Engineer: The target is a bacterial Rrf2 family transcriptional regulator: MPMHMITEAVNLGIHAMLVLTANPDRRLSTSNIAERLRVSPSHLAKVMQKLARARLVYSMRGTTGGFLLAHPPDEISIARILDAVDPEVRFDSCMLHLPRCKKGHCPVSDLHDSIHKLVRERFEKLTLMDFSENMDELKMPENG

The starting binder is a nanobody, numbered sequentially: EVQLVESGGGLVQAGGSLRLSCVASGIDISDDWLAWYRQPPGNERDWVATILPAGTYSADSVKGRFTVSRDNAKNTLYLQMNSLEPEDTATYYCWDDENDIWGQGTLVTVSS

The predicted pose of the binder on its target:
């Protein structure tokens, strides 16, 4: 079982932001991004709202709408995206998923806390710019 | 009193140029997310151009012809409009996203 440090929503948020990063000169709709990522537009729409509320994307007014990346990609850490999409996520301290695990000193809890701290520290330093080698797959087709 | 005041609109022949200004008073718009929208006669307000920390952006219909900029020392947002077309005829509004404030608009009429 993989560690549940990245939810499906957070993963989708990261990839949506990478699509915007790969297309810096274009306004992209929810449908544009969903098509590129091959995901449900309705699920993506909820994630985009959270990103806009966190002011990571500019959400345009008007009938067509659309999104733009609000900040330079080297200023947007993965941790900011995580916090925007799932601000109430708590990394479960019990990696064994025991329903009756009591509070106290648990050797697995110390390991779990260390892993979470390392992952958090890495995500605070990792930015959208660090994914530059992955951008070609996310570019939208040239119009026309 | 907090307000945005657009100016620089008017009548211009197709192919001409205009520069719109949006002066803020009662509020400092330095580093704010700022935009221009336009409302053609009988139509809904539509996005024209935006200044964000990431850069400047413009709608496809005006890309290459319109340039948005700002002068923080004058607390002013600008829209330079070149190669104007009759389809650009509209009332132009500036908007400050940070404070959710609109100006009253300035009319631009492009005659053929």
């Amino acid at each position: 079982m993989p560690m549940h440090m990245i939810t499906e929503a957070v993963n989708l948020g990261i990839h949506a932001m990478l699509v915007l990063t790969a297309n810096p000169d274009r306004r992209l709709s929810t449908s544009n991004i969903a098509e590129r990522l091959r995901v449900s537009p309705s699920h993506l729409a909820k994630v985009m709202q959270k990103l806009a509320r966190a002011r990571l994307v500019y959400s345009m007014r008007g009938t067509t709408g659309g999104f733009l990346l609000a900040h330079p990609p080297d200023e947007i850490s993965i941790a900011r995206i995580l916090d925007a999409v799932d601000p109430e996520v708590r990394f479960d301290s019990c990696m064994l998923h025991l329903p009756r695990c009591k509070k106290g000193h648990c050797p697995v809890s110390d390991l779990h806390d260390s892993i979470h701290k390392l992952v958090r520290e890495r995500f605070e330093k990792l930015t959208l710019m660090d994914f530059s080698e992955n951008m070609d797959e996310l570019k939208m087709p040239e119009n026309g | 009193e907090v307000q945005l005041v657009e100016s620089g609109g008017g009548l211009v022949q197709a192919g001409g140029s205009l520069r719109l200004s949006c002066v803020a008073s009662g509020i400092d718009i330095s580093d704010d997310w700022l935009a221009w929208y336009r409302q053609p006669p009988g139509n809904e307000r539509d996005w024209v151009a935006t200044i964000l920390p990431a850069g400047t952006y413009s709608a496809d219909s005006v890309k290459g012809r319109f340039t948005v900029s700002r002068d923080n020392a004058k607390n002013t947002l600008y829209l330079q409009m070149n190669s104007l077309e009759p389809e650009d005829t509209a009332t132009y509004y500036c908007w400050d996203d940070e404070n959710d404030i609109w100006g009253q608009g300035t009319l631009v009429t492009v005659s053929s």

Analyst: All structures and binding effects here are computed predictions, not laboratory measurements.

Engineer: In the binder's CDR2, A54 rests against target A70 and H71 and forms a backbone-to-backbone hydrogen bond with A70. Is predicted binding preserved, improved or reduced following A54M?

Analyst: Greatly reduced, so the starting sequence remains the working design. The methionine reaches target L69, H71 and P72, but the backbone bond disappears. Binder T50 takes over from Y37 in hydrogen bonding to target Y58. The longer side chain probably pushes CDR2 out of its close fit.

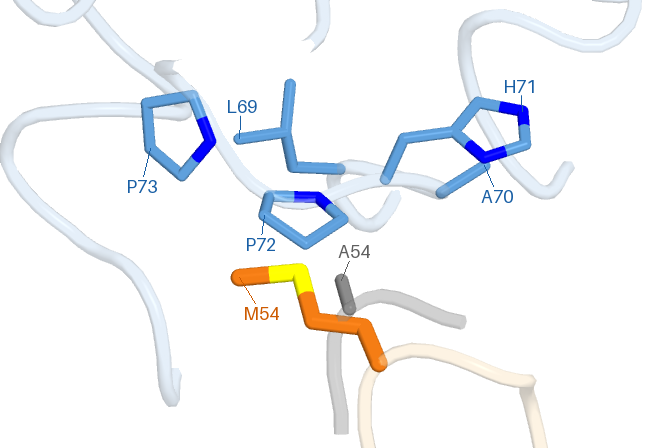
A54M near target L69, A70, H71 and P72, with the old side chain gray, the new one orange and target residues blue. Each close-up shows one of several predicted models, with close polar atoms joined by dashes; the discussion ignores those that don't recur across predictions.

Engineer: E98, in the binder's CDR3, forms a salt bridge with target R55. Pick the word for the E98K mutant's predicted binding: stronger or weaker?

Analyst: Stronger, and it becomes the working design. The lysine makes no lasting contact with the target, so the contacts don't explain the gain. The old bridge may be dispensable because binder D97 also pairs with R55.

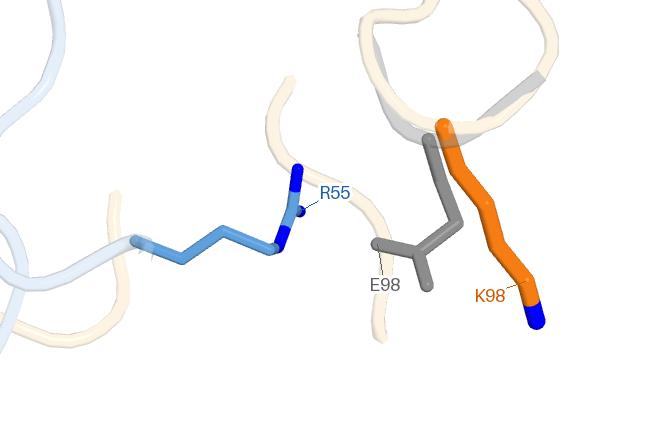
E98K beside target R55.

Engineer: Binder W33, in CDR1, lies against target R55, V57, Y58 and A70. In CDR2, P53 touches target H71, while A54 holds its backbone bond to A70. Is the interaction likely to be reinforced by W33D+P53M+A54Y?

Analyst: No, likely severely undermined. The mutant has no reliable placement on the target. It removes a large ring and adds bulk to CDR2 at once, so no single swap can be blamed from this alone.

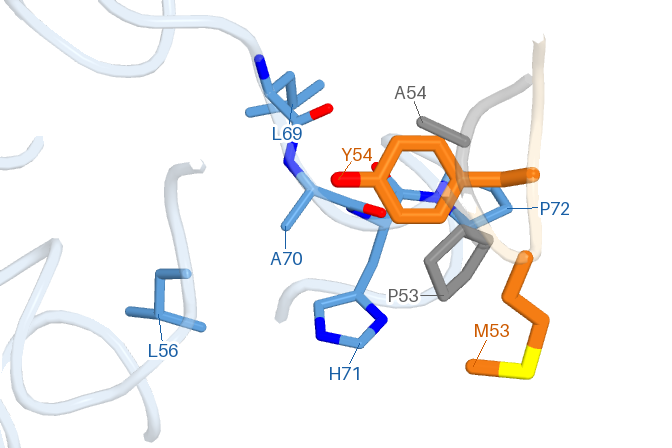
P53M and A54Y, laid onto the earlier design's pose, near target L69, A70, H71 and P72.

Engineer: Is W33D alone, replacing that tryptophan against target R55, V57, Y58 and A70, expected to increase affinity?

Analyst: No, a large decrease is expected, again without a credible binding arrangement. This swap is enough to disrupt the modelled complex. Aspartate could in principle pair with R55, but presumably cannot replace the broad surface of tryptophan's rings.

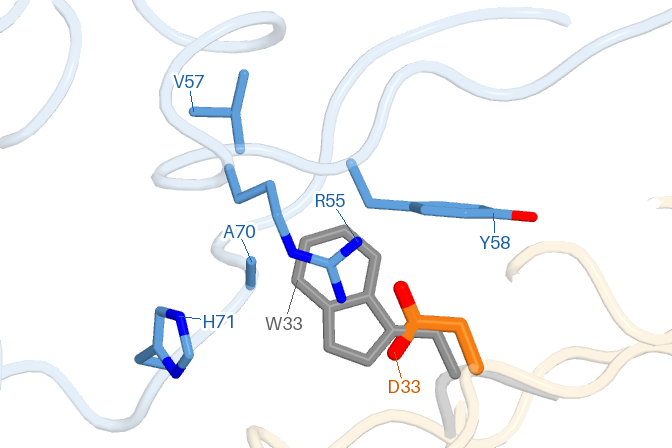
W33D with target R55, V57, Y58, A70 and H71.

Engineer: The binder's CDR2 leucine, L52, nestles against target Y58, L68 and A70. Does L52P preserve, improve or reduce modelled binding?

Analyst: It reduces it sharply, leaving the binder's position uncertain. Proline lacks leucine's reach and constrains the backbone, and either could spoil the fit against this hydrophobic patch.

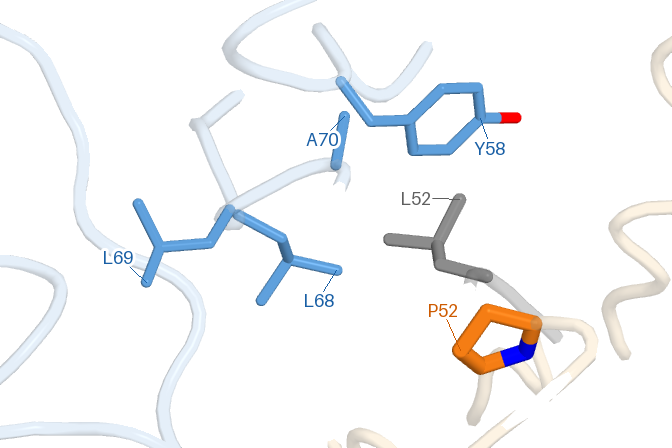
L52P with target Y58, L68, L69 and A70.

Engineer: W33Y keeps an aromatic ring where the binder's tryptophan meets target R55, V57, Y58 and A70. Is predicted binding stronger or weaker?

Analyst: Much weaker, with no trustworthy pose. Aromatic character alone seems insufficient. Tyrosine's smaller ring and polar tip probably cannot cover the same surface.

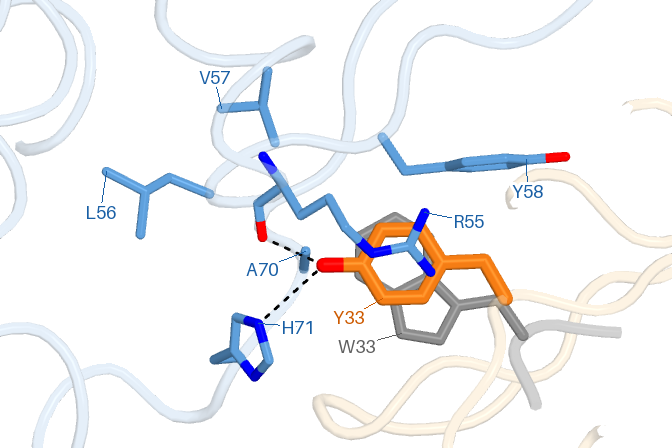
W33Y among target R55, V57, Y58, A70 and H71.

Engineer: Binder D100, in CDR3, has a salt bridge to target R61. Is D100E likely to reinforce the interaction?

Analyst: Yes, likely reinforced, and it joins E98K in the working design. The glutamate keeps no regular contact with the target, while binder D97 now leans on target Y58. The extra length may let CDR3 settle differently, though the contacts give no firm explanation.

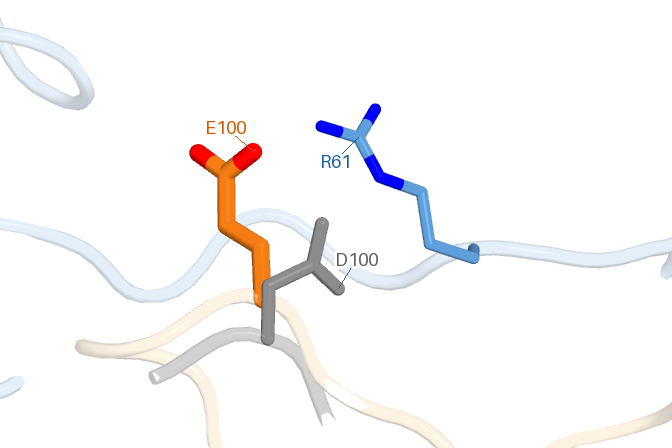
D100E beside target R61.

Engineer: P53, in the binder's CDR2, sits against target H71. Should we expect higher affinity from P53S?

Analyst: No, we should expect a steep drop. Serine still touches H71, but neighboring binder L52 loses contact with target A70. Proline's rigidity plausibly holds the loop in shape, a job that flexible serine does poorly.

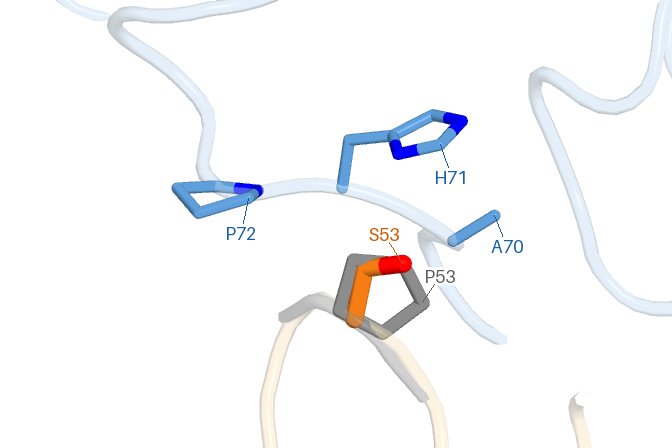
P53S near target A70, H71 and P72.

Engineer: In and around the binder's CDR2, T50 touches target Y58, T56 has no consistent partner, and Y57 lies against target L68. What does T50I+T56I+Y57S do to predicted binding: preserve, improve or reduce it?

Analyst: It improves it, and all three swaps enter the working design. Binder I50 stays against target Y58, I56 just grazes target D25, and S57 hydrogen bonds to D25. A more hydrophobic neighbor for the tyrosine ring and a hydroxyl for the aspartate both make chemical sense, but the credit cannot be divided.

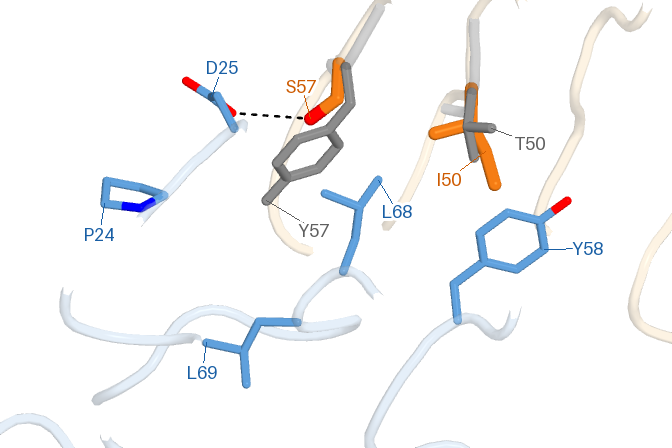
T50I and Y57S with target D25, Y58 and L68.

Engineer: I50L changes only the branching of that binder side chain against target Y58. Is the mutant predicted to bind more strongly or more weakly?

Analyst: More weakly, so isoleucine stays. Leucine touches target Y58 and M60, but binder W47 and L52 both lose target L68, and the salt bridge from binder D46 to target R27 breaks. Branching next to the backbone, shared by threonine and isoleucine, may fit this spot without disturbing its neighbors.

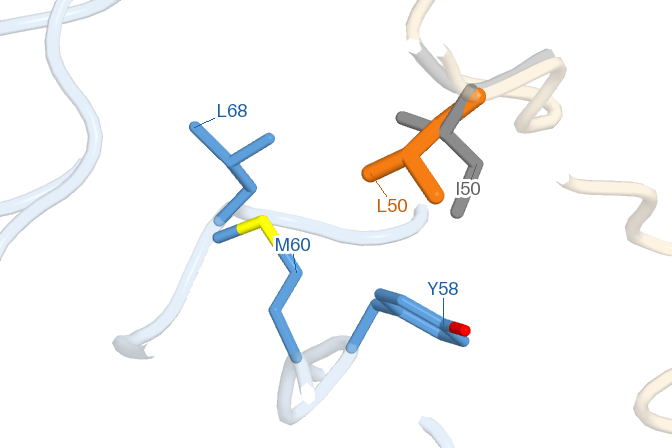
I50L with target Y58, M60 and L68.

Engineer: Binder K98, in CDR3, now only brushes target R55. Is the interaction likely to be reinforced by K98R?

Analyst: No, likely left about as is, and the working design keeps lysine. Arginine's contact with R55 is just as marginal, which suggests that these two positive side chains are interchangeable at the interface's edge.

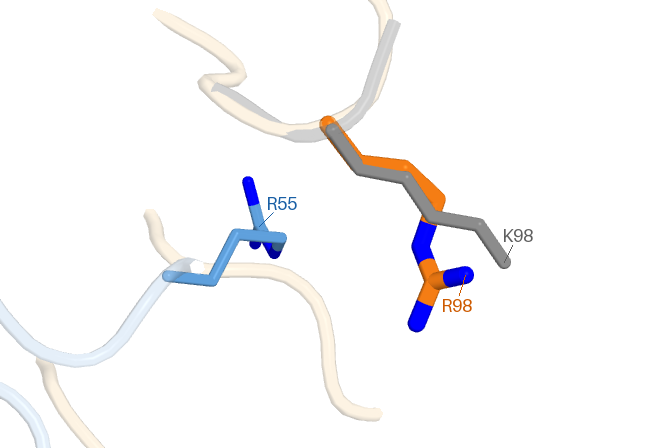
K98R beside target R55.

Engineer: In the binder, I56 skims target D25 and S57 hydrogen bonds to it. D97, in CDR3, forms salt bridges with target R55 and R61 and touches Y58. Is I56F+S57Y+D97L expected to raise affinity?

Analyst: No, a large fall is expected, and no dependable complex emerges. Extra bulk near D25 or the lost charge between the arginines could be responsible. Earlier working designs accommodate tyrosine at binder position 57, but this mutant isolates none of its swaps.

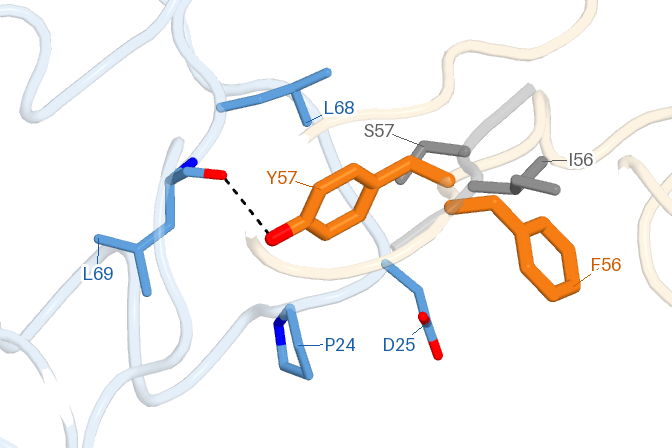
I56F and S57Y near target P24, D25, L68 and L69.

Engineer: D97N keeps the shape of the binder aspartate that meets target R55, R61 and Y58, but removes its charge. Is modelled binding preserved, improved or reduced?

Analyst: Heavily reduced. Asparagine hydrogen bonds to R55 and still touches Y58, but the salt bridges go. Farther away, binder D46 loses its bridge to target R27, and binder S57 its bond to target D25. The negative charge appears to anchor the wider interface.

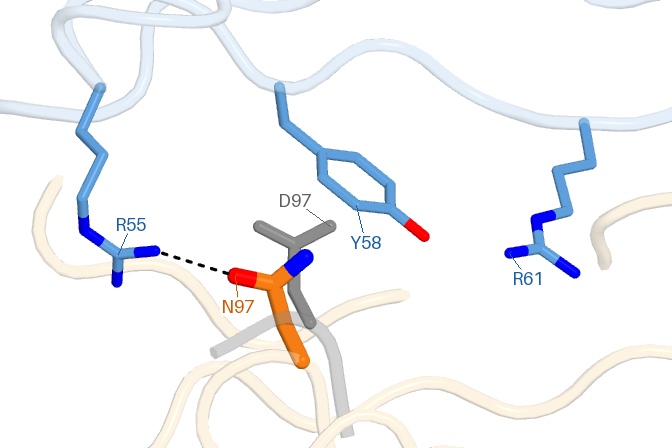
D97N with target R55, Y58 and R61.

Engineer: Binder L52 now contacts target Y58 and L68. Stronger or weaker predicted binding for L52Y?

Analyst: Far weaker, and the binder finds no convincing seat on the target. Tyrosine is probably too bulky here. Taken with the proline result, this suggests a space closely matched to leucine.

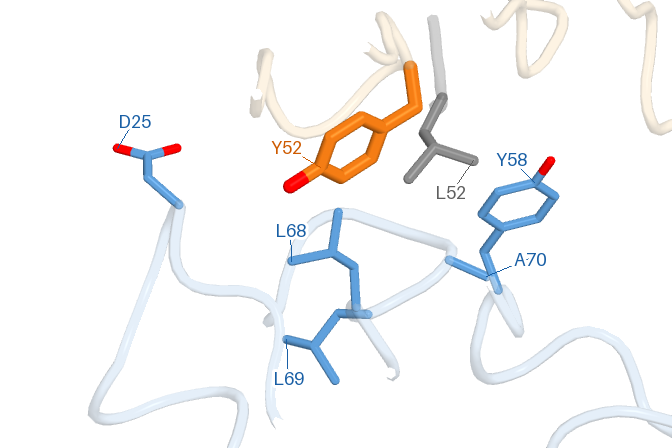
L52Y with target D25, Y58, L68, L69 and A70.

Engineer: D97S puts a small hydroxyl side chain where the binder's aspartate pairs with target R55 and R61 and touches Y58. Is that likely to reinforce the interaction?

Analyst: No, likely undermined, so aspartate stays. Serine makes only a glancing contact with R55. That again points to a need for charge, although the contacts don't explain why serine costs less than asparagine.

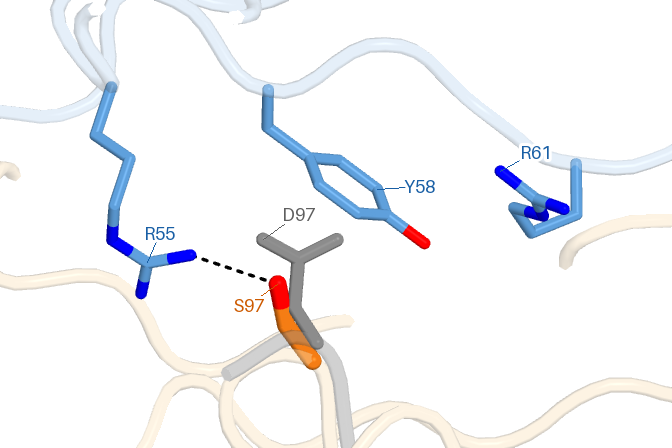
D97S with target R55, Y58 and R61.

Engineer: Binder W33 covers target R55, Y58 and A70, binder L52 meets target Y58 and L68, and binder I56 lightly touches target D25. Is an increase in affinity expected from W33M+L52V+I56T?

Analyst: No, a major decrease is expected, with the pose left unresolved. Smaller side chains at binder positions 33 and 52 could leave gaps around target Y58. That fits the other results at those positions, though the swaps' separate effects are unknown.

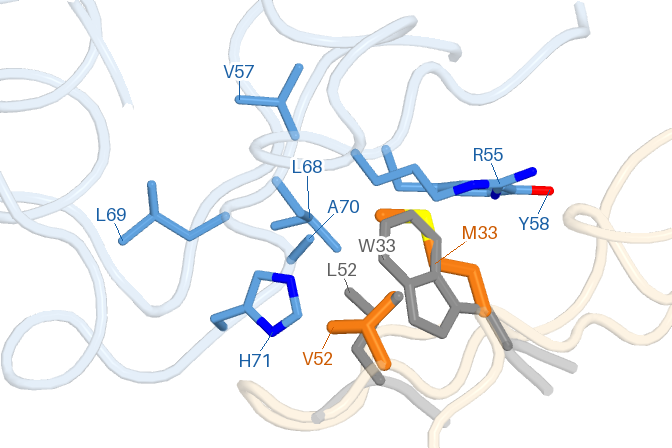
W33M and L52V with target R55, Y58, L68 and A70.

Engineer: Which design is best overall?

Analyst: The one carrying T50I+T56I+Y57S+E98K+D100E. It has a confidently modelled interface and is predicted to bind far better than the start.

Its sequence is: EVQLVESGGGLVQAGGSLRLSCVASGIDISDDWLAWYRQPPGNERDWVAIILPAGISSADSVKGRFTVSRDNAKNTLYLQMNSLEPEDTATYYCWDDKNEIWGQGTLVTVSS

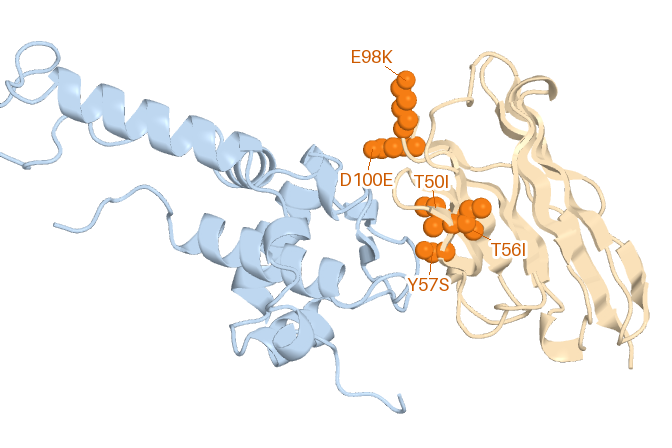
The final complex, with the target pale blue, the binder pale orange and side chains that differ from the start as orange spheres.

Engineer: What does this target want from a binder?

Analyst: The predictions favor closely fitted hydrophobic side chains around target Y58, L68 and A70: the binder's tryptophan at 33, leucine at 52 and isoleucine at 50. They also favor rigid P53 and small A54, keeping the backbone bond to target A70. Binder D97 supplies the negative charge that target R55 and R61 appear to need. Binder S57 offers target D25 a hydrogen bond, though its benefit is seen only in combination.

The binder's framework contributes too, with Y37, W102 and CDR3's W95 against target R61, W47 against target R27, M60 and L68, and D46 paired with target R27. None of these is tested by a swap.

The predictions argue against shrinking binder W33, reshaping L52, loosening P53, enlarging A54 or neutralizing D97. They leave more freedom at binder positions 98 and 100, where giving up a salt bridge accompanies better predicted binding.